Side-chain changes in a minibinder against a Mycena tautomerase/MIF

The target is a tautomerase/MIF protein from Mycena.

Target sequence: MPISNLVTNVEIADVKGFSISLSKACSEAWGLPDKDGSRTSASVVYNESLNFDGNHDPAFLLEFQIINMAQAATPKRDAFAKSLCVFLERELGIPQSRGHILFRVLADNEIAIDGITYETWLSSQSR

Starting binder sequence: SKKLFKEFIREIVEFEKKNPELKEVVRSLKTSVAFHVQYSDNDEFLEEMKKEFQKAAAKVDEDPEKVRKELEEIIEKLAEELEKVAKESN

The predicted pose of the binder on its target:
Amino acid sequence: MPISNLVTNVEIADVKGFSISLSKACSEAWGLPDKDGSRTSASVVYNESLNFDGNHDPAFLLEFQIINMAQAATPKRDAFAKSLCVFLERELGIPQSRGHILFRVLADNEIAIDGITYETWLSSQSR
Amino acid sequence: SKKLFKEFIREIVEFEKKNPELKEVVRSLKTSVAFHVQYSDNDEFLEEMKKEFQKAAAKVDEDPEKVRKELEEIIEKLAEELEKVAKESN
Repeated sequence: MPISNLVTNVEIADVKGFSISLSKACSEAWGLPDKDGSRTSASVVYNESLNFDGNHDPAFLLEFQIINMAQAATPKRDAFAKSLCVFLERELGIPQSRGHILFRVLADNEIAIDGITYETWLSSQSR
Repeated sequence: SKKLFKEFIREIVEFEKKNPELKEVVRSLKTSVAFHVQYSDNDEFLEEMKKEFQKAAAKVDEDPEKVRKELEEIIEKLAEELEKVAKESN
């Protein structure tokens, strides 16, 4: 279950609609069969104070979190980053060079849903 | 299916307990199987991966490093199958 957190200094007219579009873009960019983005979460925050290289021209910071994937090697992260930079330039007009994408590969005890960690949930399946 | 998923996870958890030196790759395998099942209902493929796991696990006393590599291959196949399913969905 991927989780995406976007911060940008670019105003977004339909931020709720954009967050859904971001979920879809992230699922597609990571090669997941989730064309609706229904198994992906996204948060989008407008923050006028965000700077990149010491100025406030259009910029972004994206954190992409996904549970333990051996497939999280550099070529896949590069492909994801290229796709997301294209998406953000197209949708928000942000130059592809003006943002960082942070990858966070989560262990099964670093994410919880419904009051339990993924580690606990997996162990309960073995019974 | 839920039954196939639970059986596969049970076998992986039991293997992990007996082989703590392989814990990191086995932990990755558990989460890869669970992740795959979230996005795909291809039971035939999952059963094939379960059989490959069983074959690899049977060799652990003989050659644990070969087992590690074979488990890594299973993890990669799970990931590749998801990418294939995604392309067919688009």

All structures and effects described here are computed predictions, which may be plausible but have not been verified by measurement.

Relative to the starting design, R27K is predicted to make an equivalent binder of the target. R27, on the binder's second helix, forms a salt bridge with target D108 and a hydrogen bond to target N109. Lysine keeps the charge but loses both interactions and only grazes target E119, while the hydrogen bond from binder S28 to target N68 also disappears. These polar contacts seem to contribute little net benefit here, and the starting design remains the parent, the best design so far on which each mutant is built.

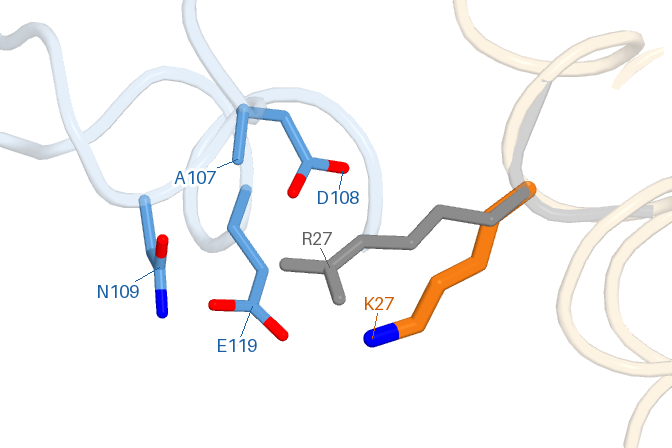
R27K near target D108, N109 and E119, with the old side chain in gray, the new one in orange and target residues in blue. The close-ups each come from a single predicted structure, whose polar contacts are dashed; the text follows the consensus of the predictions, so the two can differ.

In the F5H mutant, predicted recognition of the target is poorer than in the parent. F5, on the first helix, rests against W121 and Q125 of a target helix. With histidine, the binder can no longer be placed reliably. A smaller, more polar ring probably makes a less suitable partner for the tryptophan, and F5 is retained.

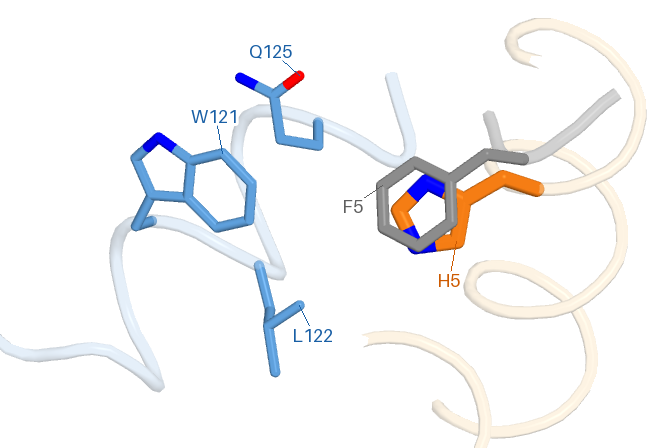
F5H beside target W121, L122 and Q125.

For modelled binding to the target, V13F is beneficial. Valine at this first-helix position reaches only target S126, whereas phenylalanine also covers L122 and S123. Binder K6 gains contact with target Q125 and binder A34 with target W121, although binder T31 loses its hydrogen bond to target N68. The larger ring appears to fill space along the target helix that valine leaves open. This mutant becomes the parent.

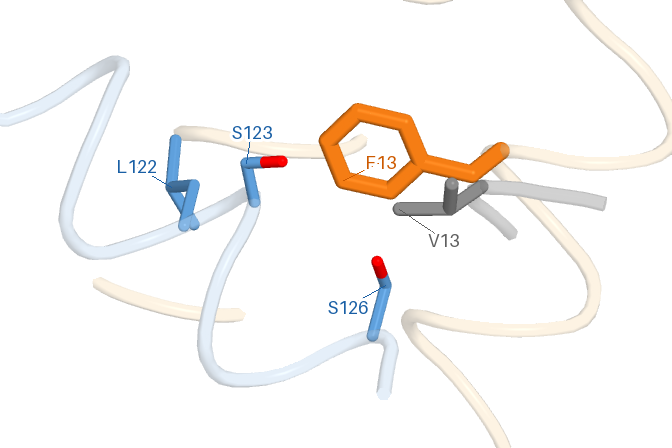
V13F with target L122, S123 and S126.

F5W+L82F makes a far poorer predicted binder than the parent. In the parent, F5 meets target W121 and Q125, and L82, on the fourth helix, meets target P33. The mutant has no dependable placement on the target. Both edits add bulk at existing contacts, so crowding is plausible, but it cannot be assigned to either site. Neither edit is kept.

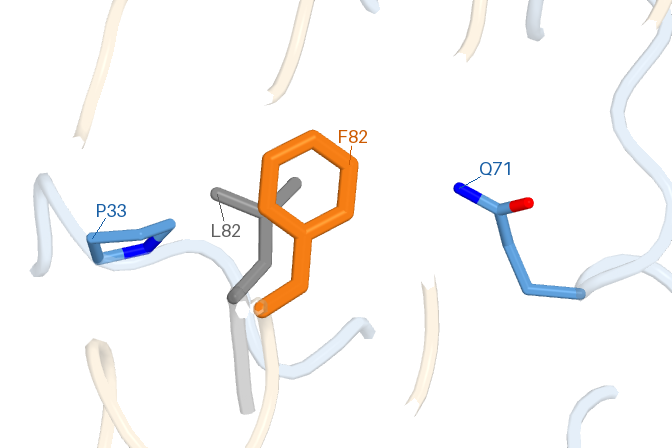
L82F near target P33 and Q71.

With K50F+A79N, recognition is expected to be poorer than in the parent. Position 50, on the third helix, has no consistent contact with the target as either residue. A79, on the fourth helix, also has none in this parent, and asparagine only brushes target A70 and Q71. Binder A34 loses contact with target W121, but these small changes do not clearly explain the decline. The parent stands.

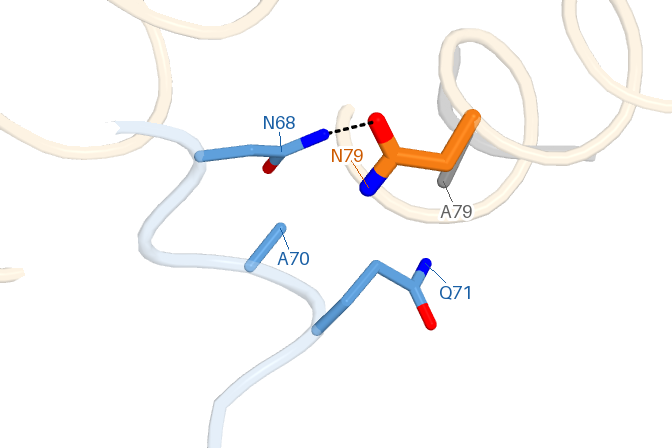
A79N near target N68, A70 and Q71.

For predicted binding, F35E is neutral. F35, on the second helix, lies against the hydrophobic target residues L32, I66 and I67. Glutamate keeps the contact with I67 and forms hydrogen bonds to target Y118 and the backbone of target M1. The site evidently offers polar partners as well as nonpolar surface, and the new bonds may roughly repay the loss of the ring. The edit is not adopted at this point.

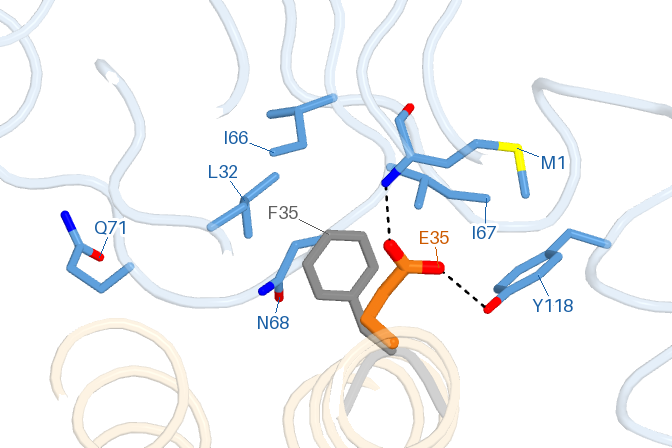
F35E among target M1, L32, I66, I67 and Y118.

Compared with the parent, F35M+Y39F yields an equivalent binder in the model. The flexible methionine keeps target I66 and I67 and exchanges L32 for M1 and M69. Further along the second helix, phenylalanine meets the same target residues as tyrosine: L32, P33, D34 and R39. Binder R27 gains a salt bridge with target E119, while binder A34 loses target W121. Both positions seem tolerant of these nonpolar replacements, and the parent is unchanged.

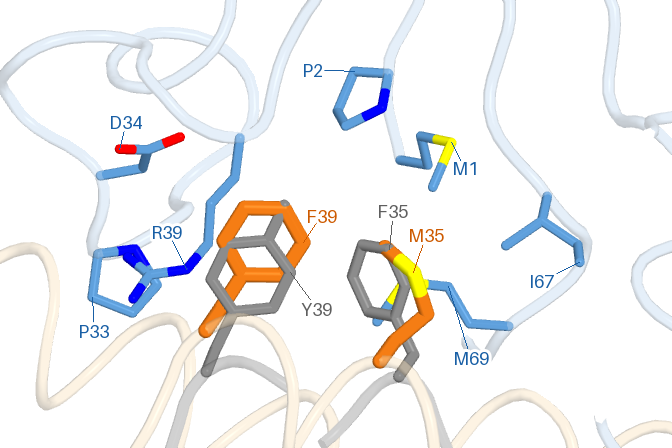
F35M and Y39F with target M1, P33, D34, R39, I67 and M69.

The L82P+E83L mutant is predicted to recognize the target less well than the parent. Proline retains little of the contact that L82 makes with target P33, and leucine trades the salt bridge between E83 and target K76 for contact with target L32. On the second helix, A34, F35 and Q38 lose interactions with target W121, I67 and Y118, respectively. Proline may distort the fourth helix and shift the binder, though the missing charge pair could matter as much. Both edits are discarded.

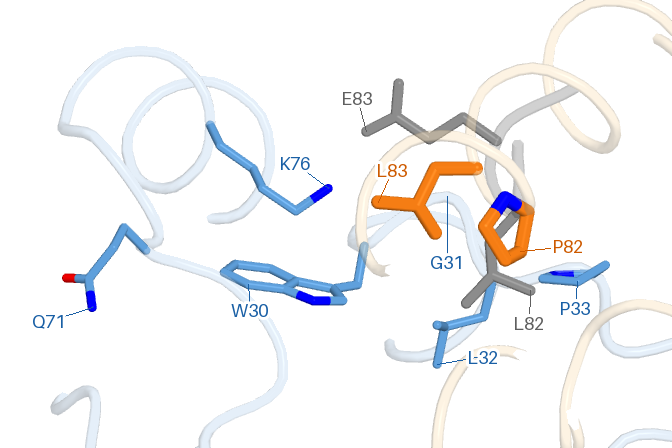
L82P and E83L near target G31, L32, P33 and K76.

For computed binding, I9T+E83D is strongly detrimental. In the parent, I9 on the first helix lies against target Q125 and S126, and E83 pairs with target K76. No reliable complex emerges for the mutant. Threonine offers less nonpolar surface, and aspartate has a shorter reach and favors helices less than glutamate, so either edit could be responsible. I9 and E83 stay.

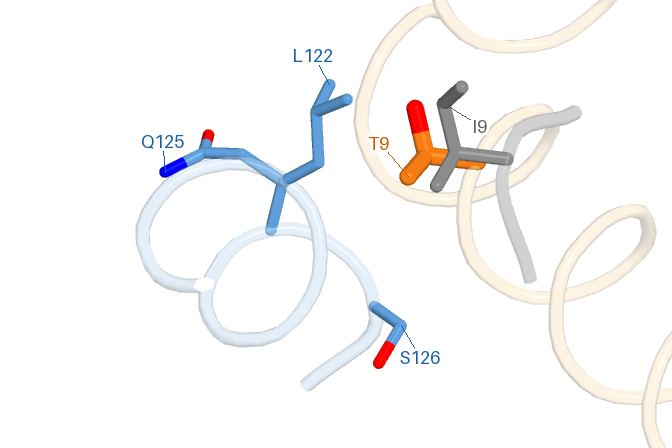
I9T beside target L122, Q125 and S126.

Relative to the parent, S28R+T31V+E76N makes a better predicted binder. On the second helix, S28 only skims target M69, whereas arginine lies against target N68. Valine keeps the contacts of T31 with target I67 and Y118, replacing a hydroxyl with a methyl group that may suit these neighbors better. Binder position 76, on the fourth helix, has no lasting target contact before or after, and binder K6 loses target Q125. No single edit can be credited, and all three are carried forward.

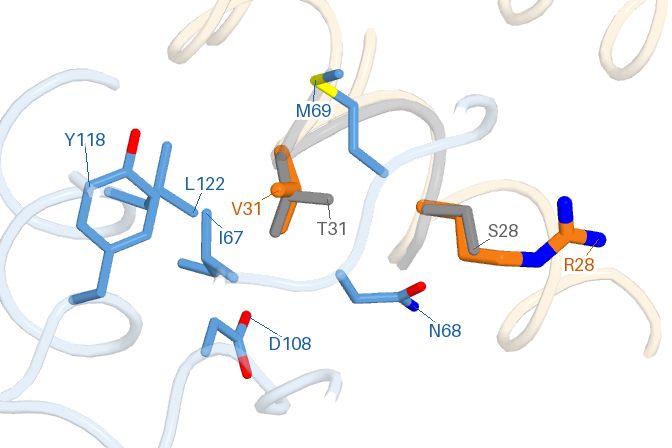
S28R and T31V with target I67, N68, M69 and Y118.

In the F35E+Q38K mutant, modelled recognition is improved over the parent. Glutamate again forms hydrogen bonds to target Y118 and the backbone of target M1, keeping the phenylalanine's contacts with I67 and M69 but giving up L32. One turn along the helix, lysine preserves the hydrogen bond from the binder backbone to target R39 and adds one to target Y118. Its positive charge may also help accommodate the glutamate. F35E alone was neutral, which suggests a role for K38, but that was in a different parent. The pair is adopted.

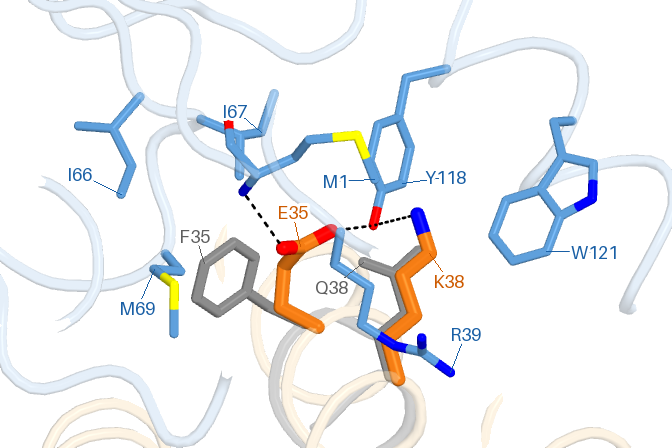
F35E and Q38K with target M1, R39, I67, M69 and Y118.

The effect of R28S+K30W on predicted binding is severely detrimental. In the parent, R28 meets target N68 and K30, also on the second helix, meets target L122. The mutant cannot be positioned with any certainty. Since earlier designs accommodate S28, suspicion falls on the bulky tryptophan beside the target helix, although neither edit is tested alone. The parent is retained.

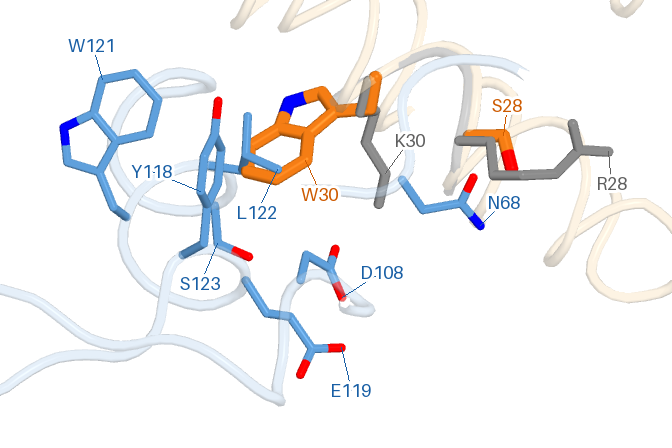
R28S and K30W near target N68, Y118, W121 and L122, with the mutant laid onto the earlier design's pose.

F13L is expected to make a poorer binder than the parent. Leucine keeps target S123 but loses the ring's contacts with L122 and S126. Binder I9 also loses target Q125, and binder A34 loses target W121. Both valine and leucine thus fare worse than phenylalanine, suggesting that this site needs a broad side chain and that hydrophobicity alone is insufficient. F13 stays.

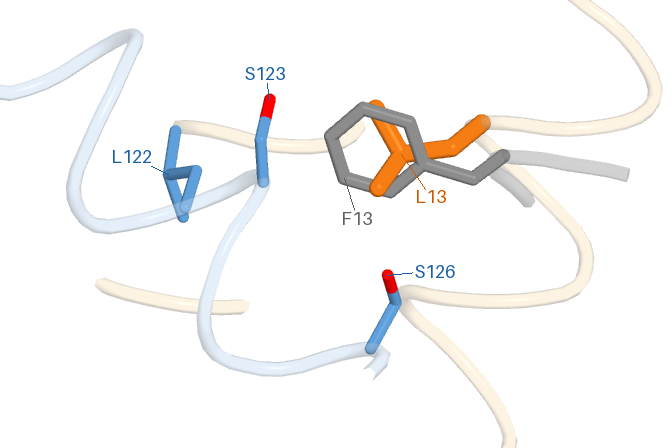
F13L with target L122, S123 and S126.

In the Y39F mutant, predicted recognition is about equal to that of the parent. Phenylalanine remains against target P33 and R39, although the tyrosine's contacts with L32 and D34 lapse. As in the earlier pairing with F35M, the hydroxyl appears dispensable. The edit is not taken up.

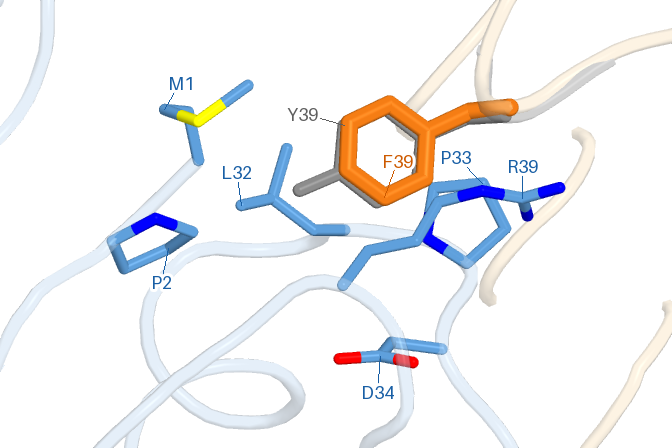
Y39F near target L32, P33, D34 and R39.

For binding in the model, S32A+Y39M is beneficial. On the second helix, alanine gives up the serine's hydrogen bond to the backbone of target M69 but stays in contact with that residue. Binder R28 now forms a hydrogen bond to the M69 backbone and also reaches target Q71. Methionine keeps target P33 and R39 while losing L32 and D34, much as phenylalanine did. Alanine favors helices and may free the target backbone for arginine, but the gain belongs to the pair, which passes into the parent.

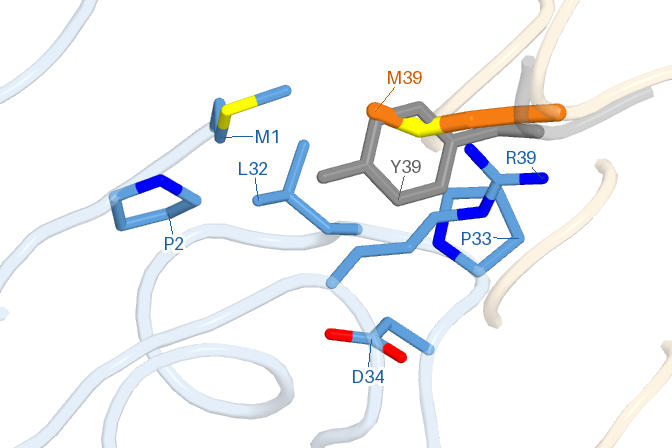
Y39M near target L32, P33, D34 and R39.

Set against the parent, A34M makes a much poorer predicted binder. A34, on the second helix, sits against target Y118 and W121, and with methionine there is no trustworthy arrangement of the complex. The likely reason is that these aromatic residues leave room for a methyl group but not for a long side chain. A34 is kept.

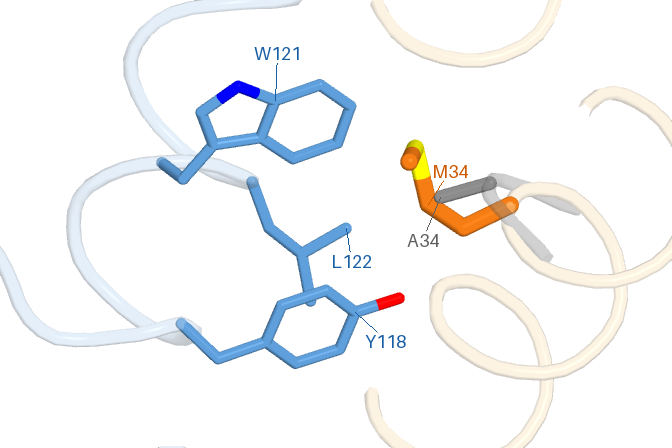
A34M beside target Y118, W121 and L122.

The best design overall carries V13F+S28R+T31V+S32A+F35E+Q38K+Y39M+E76N. It is predicted to bind far better than the starting design, and its interface is modelled with confidence.

Final binder sequence: SKKLFKEFIREIFEFEKKNPELKEVVRRLKVAVAEHVKMSDNDEFLEEMKKEFQKAAAKVDEDPEKVRKELEEIINKLAEELEKVAKESN

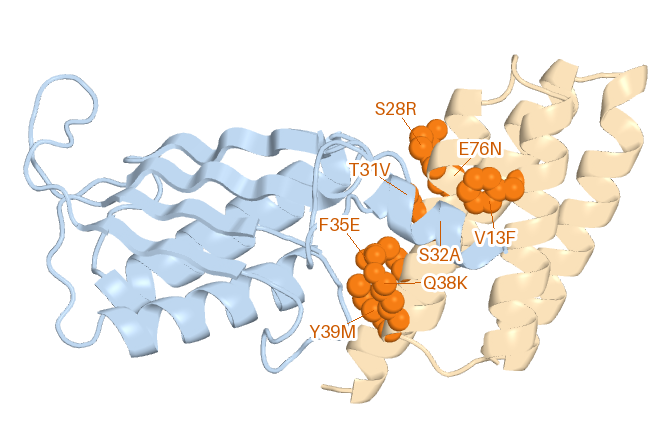
The whole final complex, with the target in pale blue, the binder in pale orange and side chains that differ from the start as orange spheres.

The predictions favor a binder that closely fits the target helix running from Y118 to S126. This means phenylalanine at binder positions 5 and 13, supported by I9, and a small residue at 34 against target Y118 and W121. Histidine at 5, valine or leucine at 13, and methionine at 34 are each disfavored.

Against target I67 to Q71, the favored combination is a long, hydrogen-bonding R28 with small nonpolar residues at 31 and 32. Binder position 35 accepts either a hydrophobic side chain or a glutamate that reaches target M1 and Y118, and the best design pairs that glutamate with K38. Binder position 39 accommodates tyrosine, phenylalanine or methionine against target P33 and R39, while position 27 tolerates lysine as well as arginine.

On the fourth helix, the predictions favor keeping L82 against target P33 and E83 within reach of target K76. Proline or phenylalanine at 82, leucine or aspartate at 83, threonine at 9 and tryptophan at 5 or 30 are best treated with caution, since each appears only in a combined mutant with poorer predicted binding.